# Substitutions in a minibinder against a PTS EIIB domain protein

The target is a PTS EIIB type-3 domain-containing protein from Lactobacillaceae.

Target sequence: MLFYKYQLSTGDAIMKNVLLVCGQGISSQLFLGEAKRTAETQRVPLHFSATSLMEVTPELLAEQDLVLLAPQVAYQAKMRAKIGDQVQTAPIPNDIYGWLNSQALVKYACHQLNFAPAAVTVAY

Starting binder sequence: NMSPEARALFRAILEDYARGSVQFVEVLKAQGHSPESSLAAAERFWGALYEILKRQLKPSEFSDEMFREVKARAMREIREVLAAPN

Modelled complex:
Amino acid sequence: MLFYKYQLSTGDAIMKNVLLVCGQGISSQLFLGEAKRTAETQRVPLHFSATSLMEVTPELLAEQDLVLLAPQVAYQAKMRAKIGDQVQTAPIPNDIYGWLNSQALVKYACHQLNFAPAAVTVAY
Amino acid sequence: NMSPEARALFRAILEDYARGSVQFVEVLKAQGHSPESSLAAAERFWGALYEILKRQLKPSEFSDEMFREVKARAMREIREVLAAPN
């Protein structure tokens, strides 16, 4: 019986930038596309981007409000600490990553940024 | 019918996810998850990937045969990872 609502009116008009960091290659692009579609459909004020770990730079990180690390990246303690020194960083939970669950990913990002999910009473 | 360029791109996408799936299972193993639960997680990953690719790609950009081939190879490697000593 539980359902999630659009965040209809929070007073928060500022978009937050969320970067997904995967190991290598283009694998993040499909998960990224699903996350973007989910955020747009639910009118969540998140701008998603994705990159491989090799392409991470301090300049890129400076643009982000949150960095989400795929499990393979998050397991690398030194790299996780280095990124976390510059920007708020969190691991993507195994069950969110393993299902490629874009809805759960967006909700997780909101929690990390201290966005409240839209309350049912606010929507109705 | 896929062009040689579409086949090459689709294979590159699948190979990237195959590496990612093996690395994901290596993480699950290192975290102490059972071989059975890790194998199930890998199957779910590949199932979710199939659905995303079918939705996002045109028929001329997708090959069921190539998907099955690359998945089967990745799953063999995953089983080897899970069978290896800690």

All structures and binding effects here are computed predictions, not laboratory measurements.

## A48L

Problem: Suppose A48L is made in helix 2 of the starting binder. Would that be an upgrade for binding?

Solution: No, a large predicted downgrade. Binder A48 nestles against target W99 and L100, whereas the leucine design has no reliable bound structure. The space probably suits only a small side chain. The starting sequence remains the best design so far.

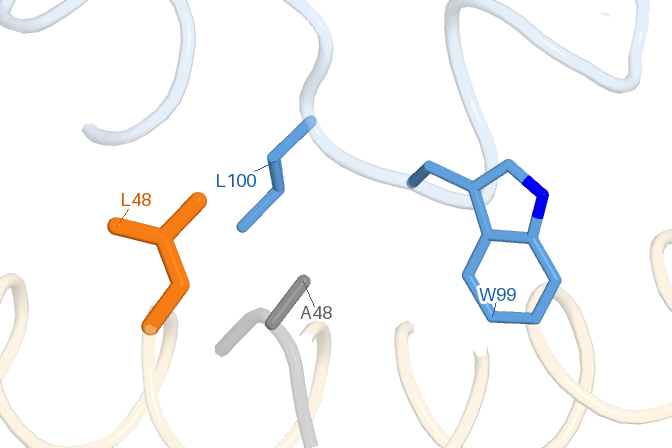
A48L beside target W99 and L100, with the old side chain gray, the new one orange and target residues blue. Each close-up shows one of several predicted models, with close polar atoms joined by dashes; some don't hold up in repeat predictions, and the text doesn't count them.

## I13L

Problem: Can I13L, in helix 1, be regarded as beneficial for engaging the target?

Solution: No, it is predicted to be inconsequential. Isoleucine only grazes target I26 and L30. Leucine rests more fully against these hydrophobic residues, but the closer contact brings no evident benefit, and I13 stays.

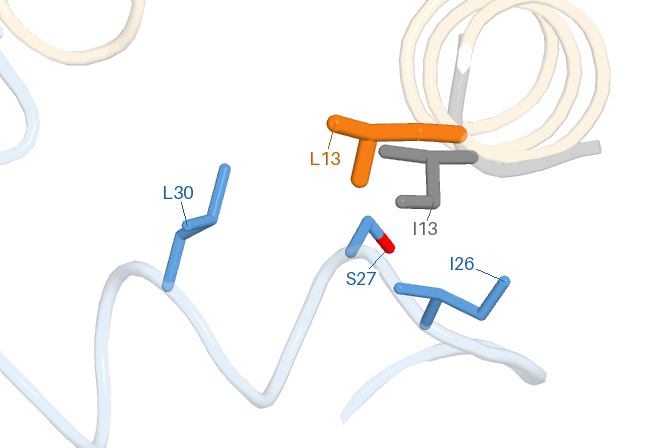
I13L with target I26, S27 and L30.

## Y17F

Problem: How would Y17F, in helix 1, change the interaction with the target?

Solution: It is expected to change little. Removing the hydroxyl costs a hydrogen bond to the backbone of target S27, while the ring still lies against S27 and L30. That bond appears dispensable. Y17 is retained.

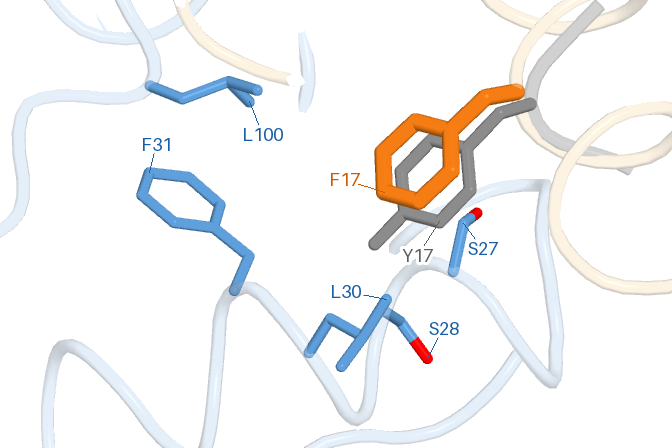
Y17F with target S27, S28, L30, F31 and L100.

## A48M

Problem: Would the A48M design bind more weakly or more strongly than the best design so far?

Solution: Far more weakly, by prediction. Alanine's fit against target W99 and L100 gives way to an uncertain binding arrangement. Methionine is more flexible than leucine yet also fails at this helix 2 site, suggesting that size is the obstacle. A48 stays.

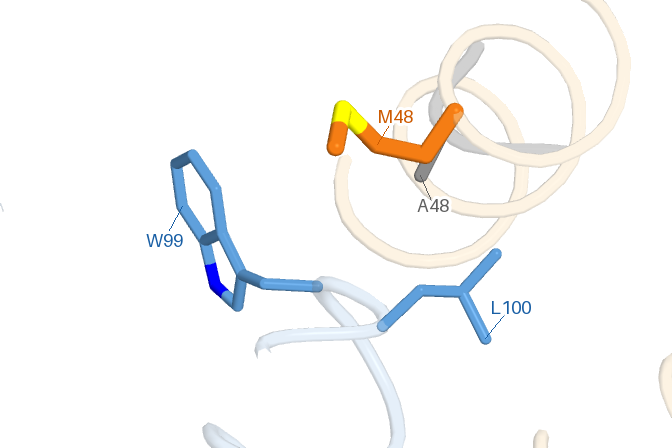
A48M with target W99 and L100.

## E61Q

Problem: After E61Q, in a binder loop, does binding go down?

Solution: No, predicted binding stays level. Neither glutamate nor glutamine makes lasting contact with the target, which probably explains why removing the charge matters so little. The substitution is not kept.

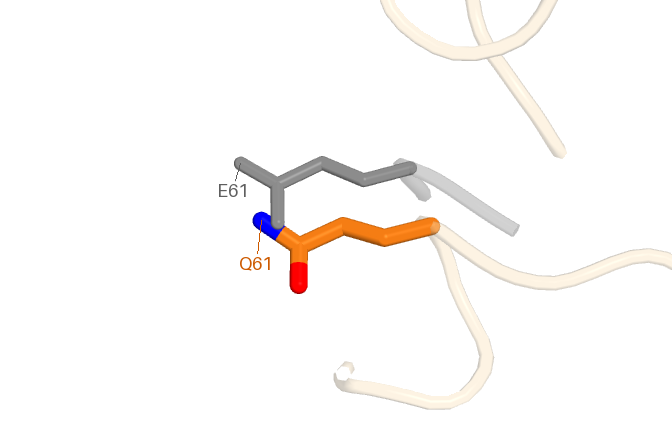
E61Q, with no target residue near enough to draw.

## A41N

Problem: Is binding impaired by A41N, in helix 2?

Solution: No, it is predicted to be preserved. Alanine and asparagine both merely brush target G98. There seems to be room for the polar amide, but it finds no hydrogen-bond partner on the target. A41 remains.

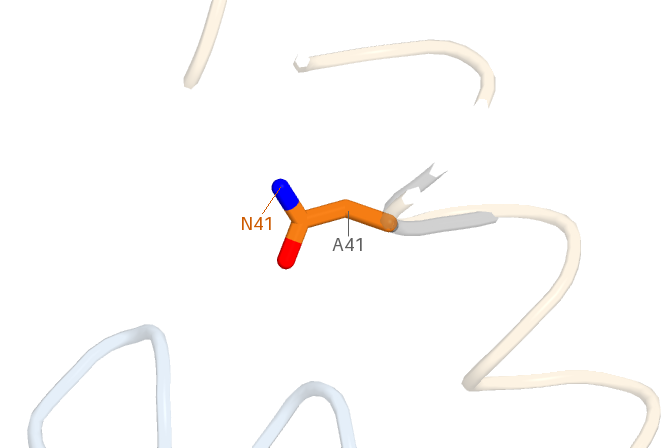
A41N, with no target residue close enough to show.

## Q31L

Problem: Suppose Q31L is swapped into helix 1. Would that be an upgrade?

Solution: No, a predicted downgrade. Glutamine forms a hydrogen bond with target N94. Leucine has no polar group to do so and leans on target Y75 instead. The hydrophobic contact apparently does not repay the lost bond, so Q31 stays.

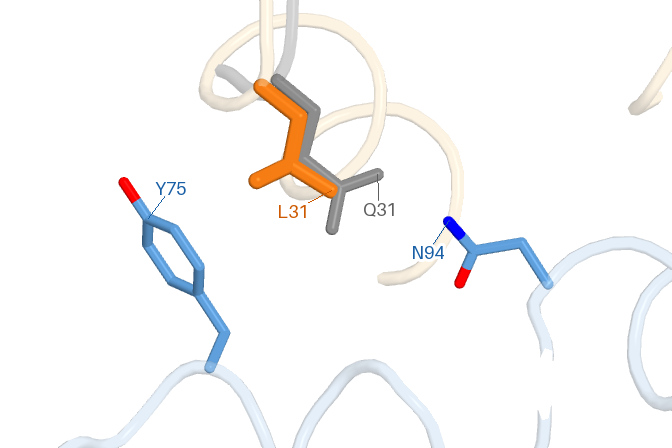
Q31L with target Y75 and N94.

## F45Y

Problem: Can F45Y, in helix 2, be considered beneficial for binding?

Solution: No, its computed effect is negligible. Both aromatic rings sit against target Y97, G98 and L100, and both designs keep a backbone-to-backbone hydrogen bond with G98. The added hydroxyl seems tolerated but unused. F45 is retained.

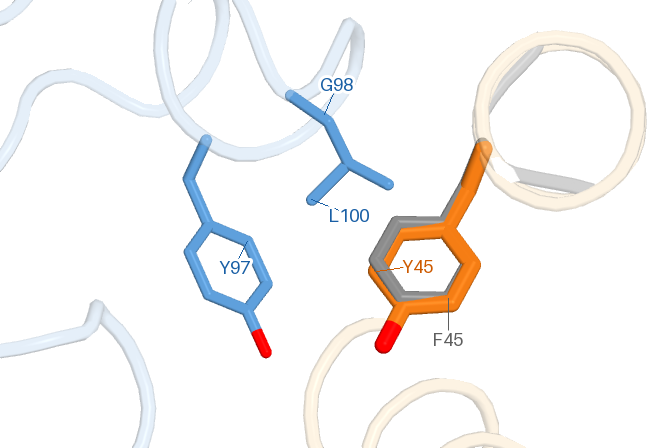
F45Y with target Y97, G98 and L100.

## Q23E

Problem: How would Q23E, in helix 1, alter the interaction?

Solution: The prediction leaves it about the same. Glutamate resembles glutamine in shape and likewise rests on target Q72, which binder V27 now also contacts. The negative charge appears neither useful nor costly, and Q23 stays.

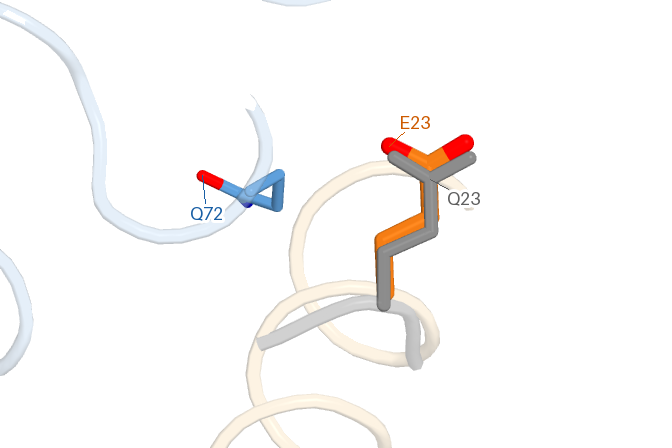
Q23E with target Q72.

## Y17L

Problem: Would Y17L, in helix 1, make binding weaker or stronger than in the best design so far?

Solution: Probably neither, as the predictions are roughly equal. Leucine loses the hydrogen bond to target S27 but still touches S27 and L30, and adds I26. Further along, binder G20 and Q23 lose their contacts with target Q72, while binder V27 trades target Y75 for Q72. An aromatic ring seems unnecessary here, though Y17 is kept.

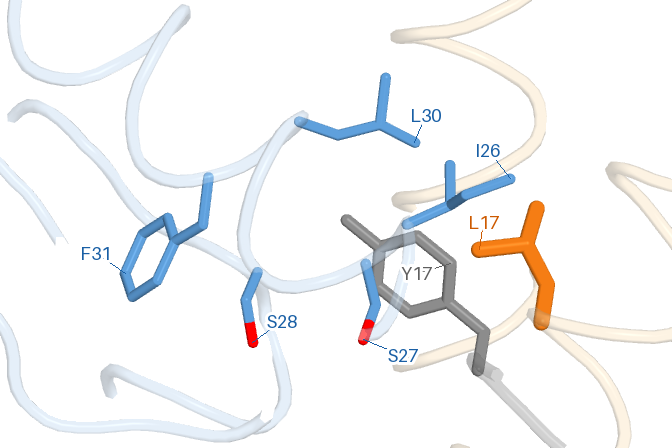
Y17L with target I26, S27, S28, L30 and F31.

## R55I

Problem: Does binding go down after R55I, in helix 2?

Solution: Yes, predicted binding falls. Arginine forms a salt bridge with target E34, whereas the shorter, uncharged isoleucine has no persistent target contact. Binder V27 gains contact with target Q72, but this apparently cannot replace the charge pair. R55 stays.

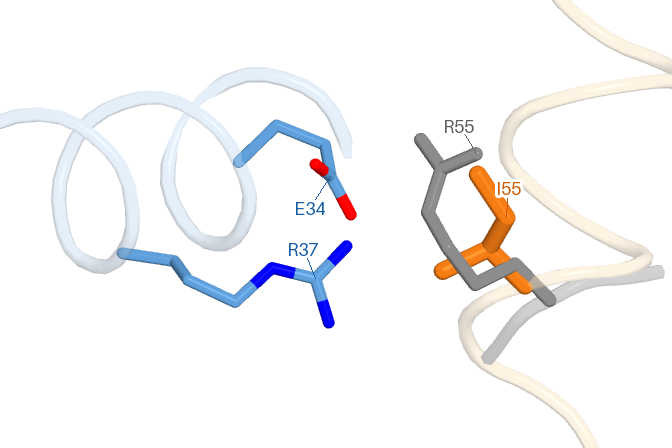
R55I with target E34 and R37.

## Q31R

Problem: Is binding impaired by Q31R, in helix 1?

Solution: Yes, severely, according to the prediction. Glutamine hydrogen-bonds to target N94, but with arginine the binder cannot be placed reliably. Arginine can also donate hydrogen bonds, so its length or charge may be the difficulty. Together with Q31L, this suggests a preference for the neutral amide, which is retained.

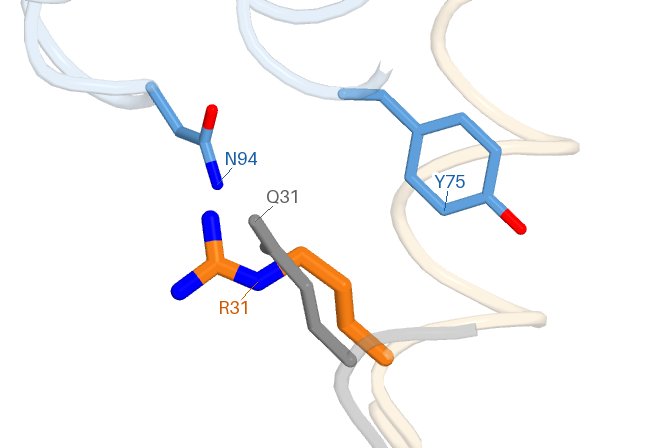
Q31R with target Y75 and N94.

## L28Q

Problem: Suppose L28Q is introduced in helix 1. Would that upgrade binding?

Solution: No, it is a large computed downgrade. Leucine lies against target N94, and the glutamine design yields no trustworthy complex. Although N94 is polar, the binder may need leucine's hydrophobic bulk here, either for this contact or for its own fold. L28 stays.

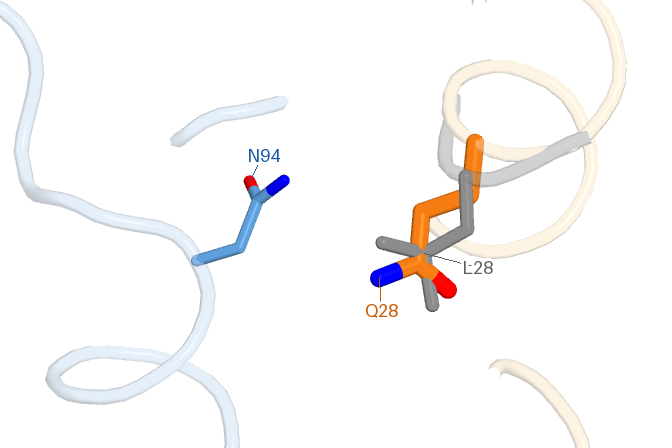
L28Q laid onto the earlier design's pose, with target N94.

## F45R

Problem: Can F45R, in helix 2, be regarded as beneficial for engaging the target?

Solution: No, it is predicted to be highly detrimental. Arginine still touches target Y97 and G98 and adds a hydrogen bond to Y97, but loses the L100 contact and the backbone bond to G98. New contacts from binder Y17 to target L100 and binder V27 to target Q72 do not rescue it. Since tyrosine is tolerated, this site probably favors an aromatic ring. F45 stays.

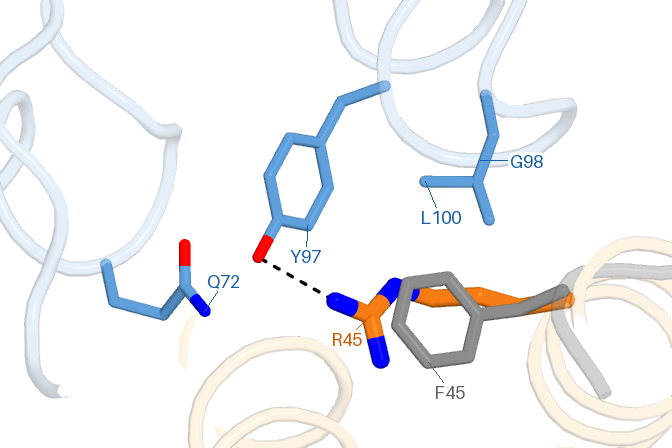
F45R with target Q72, Y97, G98 and L100.

## L49F

Problem: How would L49F, in helix 2, change the interaction with the target?

Solution: It is predicted to strengthen it. Leucine reaches only target L100, whereas phenylalanine spans S27, L30 and L100. Binder Y17 also gains contact with target L100, and binder Q56 hydrogen-bonds to the backbone of target L30, although binder L53 lets go of that residue. The larger ring plausibly fills a hydrophobic gap between the two target leucines. L49F is carried forward in the best design so far.

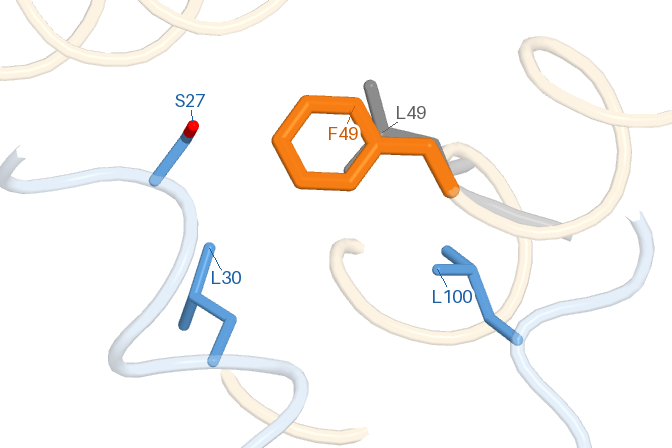
L49F with target S27, L30 and L100.

## V27I

Problem: Would adding V27I, in helix 1, make the L49F design bind more weakly or more strongly?

Solution: Much more weakly, the prediction indicates. In the L49F design, valine touches target P71, Q72 and Y75, while isoleucine keeps only Y75. One extra carbon may be enough to spoil a close fit. V27 is retained.

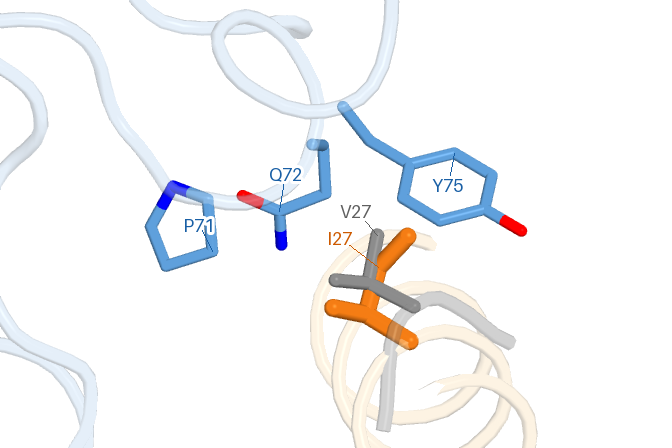
V27I with target P71, Q72 and Y75.

## L28A

Problem: After L28A, in helix 1, does binding go down?

Solution: Yes, predicted binding drops sharply. Alanine loses leucine's contact with target N94. Binder D16 also stops resting against target Q24 and S27, and binder G20 loses its backbone hydrogen bond to target Q72, though binder F45 gains target W99. As L28Q also fares badly, hydrophobic bulk here may help seat the whole helix. L28 stays.

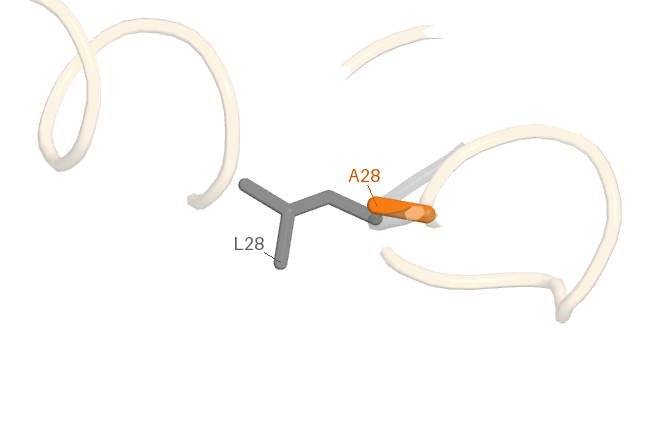
L28A with the old binder laid onto the new pose and no target residue near enough to draw.

## A30P

Problem: Is binding impaired by A30P, in helix 1?

Solution: Yes, the predicted impairment is large. Alanine sits against target Y75, while the proline design has no dependable bound structure. Proline lacks the backbone NH used in helical hydrogen bonding and may distort this stretch, which also carries binder V27, L28 and Q31. A30 is kept.

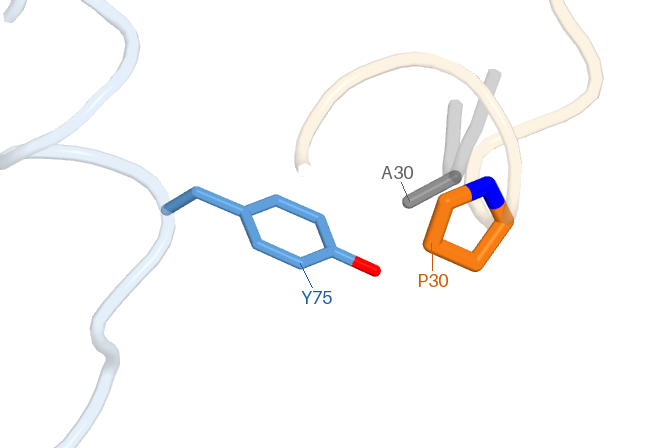
A30P laid onto the earlier design's pose, with target Y75.

## G20Q

Problem: Suppose G20Q is added in helix 1 of the L49F design. Would that be an upgrade?

Solution: Yes, a predicted upgrade. Glycine offers only a backbone hydrogen bond to target Q72. Glutamine bonds with both Q72 and the backbone of target Q24, linking two parts of the target surface. That bridge probably outweighs the packing that binder D16 loses against target Q24 and I26. G20Q is carried forward.

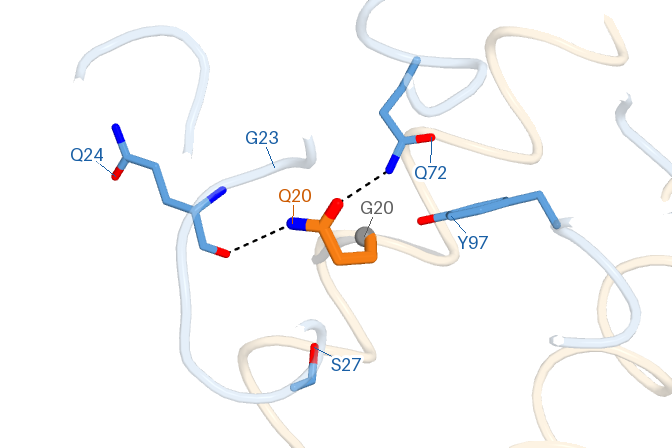
G20Q with target G23, Q24, S27, Q72 and Y97.

## G20Q+L49F and what the target favors

The best design overall is G20Q+L49F. It is predicted to bind far better than the starting binder, and its interface is modelled with confidence.

Final binder sequence: NMSPEARALFRAILEDYARQSVQFVEVLKAQGHSPESSLAAAERFWGAFYEILKRQLKPSEFSDEMFREVKARAMREIREVLAAPN

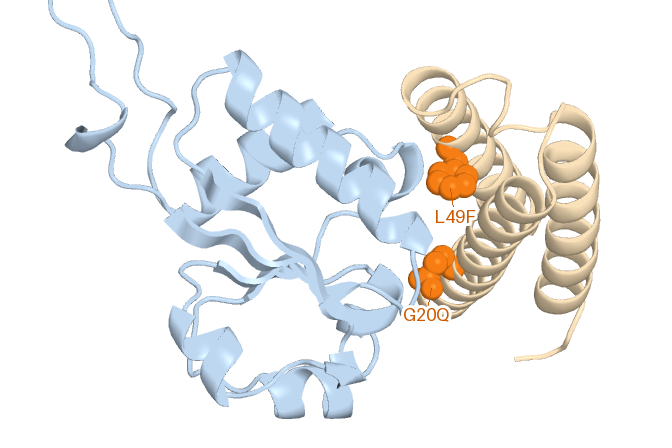
The final complex, with the target pale blue, the binder pale orange and the G20Q+L49F side chains as orange spheres.

On binder helix 1, the predictions favor glutamine at 20 to bridge target Q24 and Q72, and glutamine at 31 to bond with target N94. Between them, they favor valine at 27 against target P71, Q72 and Y75, and leucine at 28 beside target N94. Binder D16 hydrogen-bonds to target I26 and S27, and binder F24 lies against target P71, N94, Y97 and G98, but neither is varied, so their importance is inferred from contacts alone.

On helix 2, the predictions favor an aromatic ring at 45 against target Y97, G98 and L100, and phenylalanine at 49 spanning target S27, L30 and L100. They also favor a small alanine at 48 beside target W99 and L100, and a positive arginine at 55 opposite target E34.

The substitutions tried at binder positions 13, 17, 23, 41 and 61 make little predicted difference. The predictions argue against extra bulk at 27 or 48, a small or polar residue at 28, proline at 30, leucine or arginine at 31, arginine at 45, and giving up the salt bridge at 55.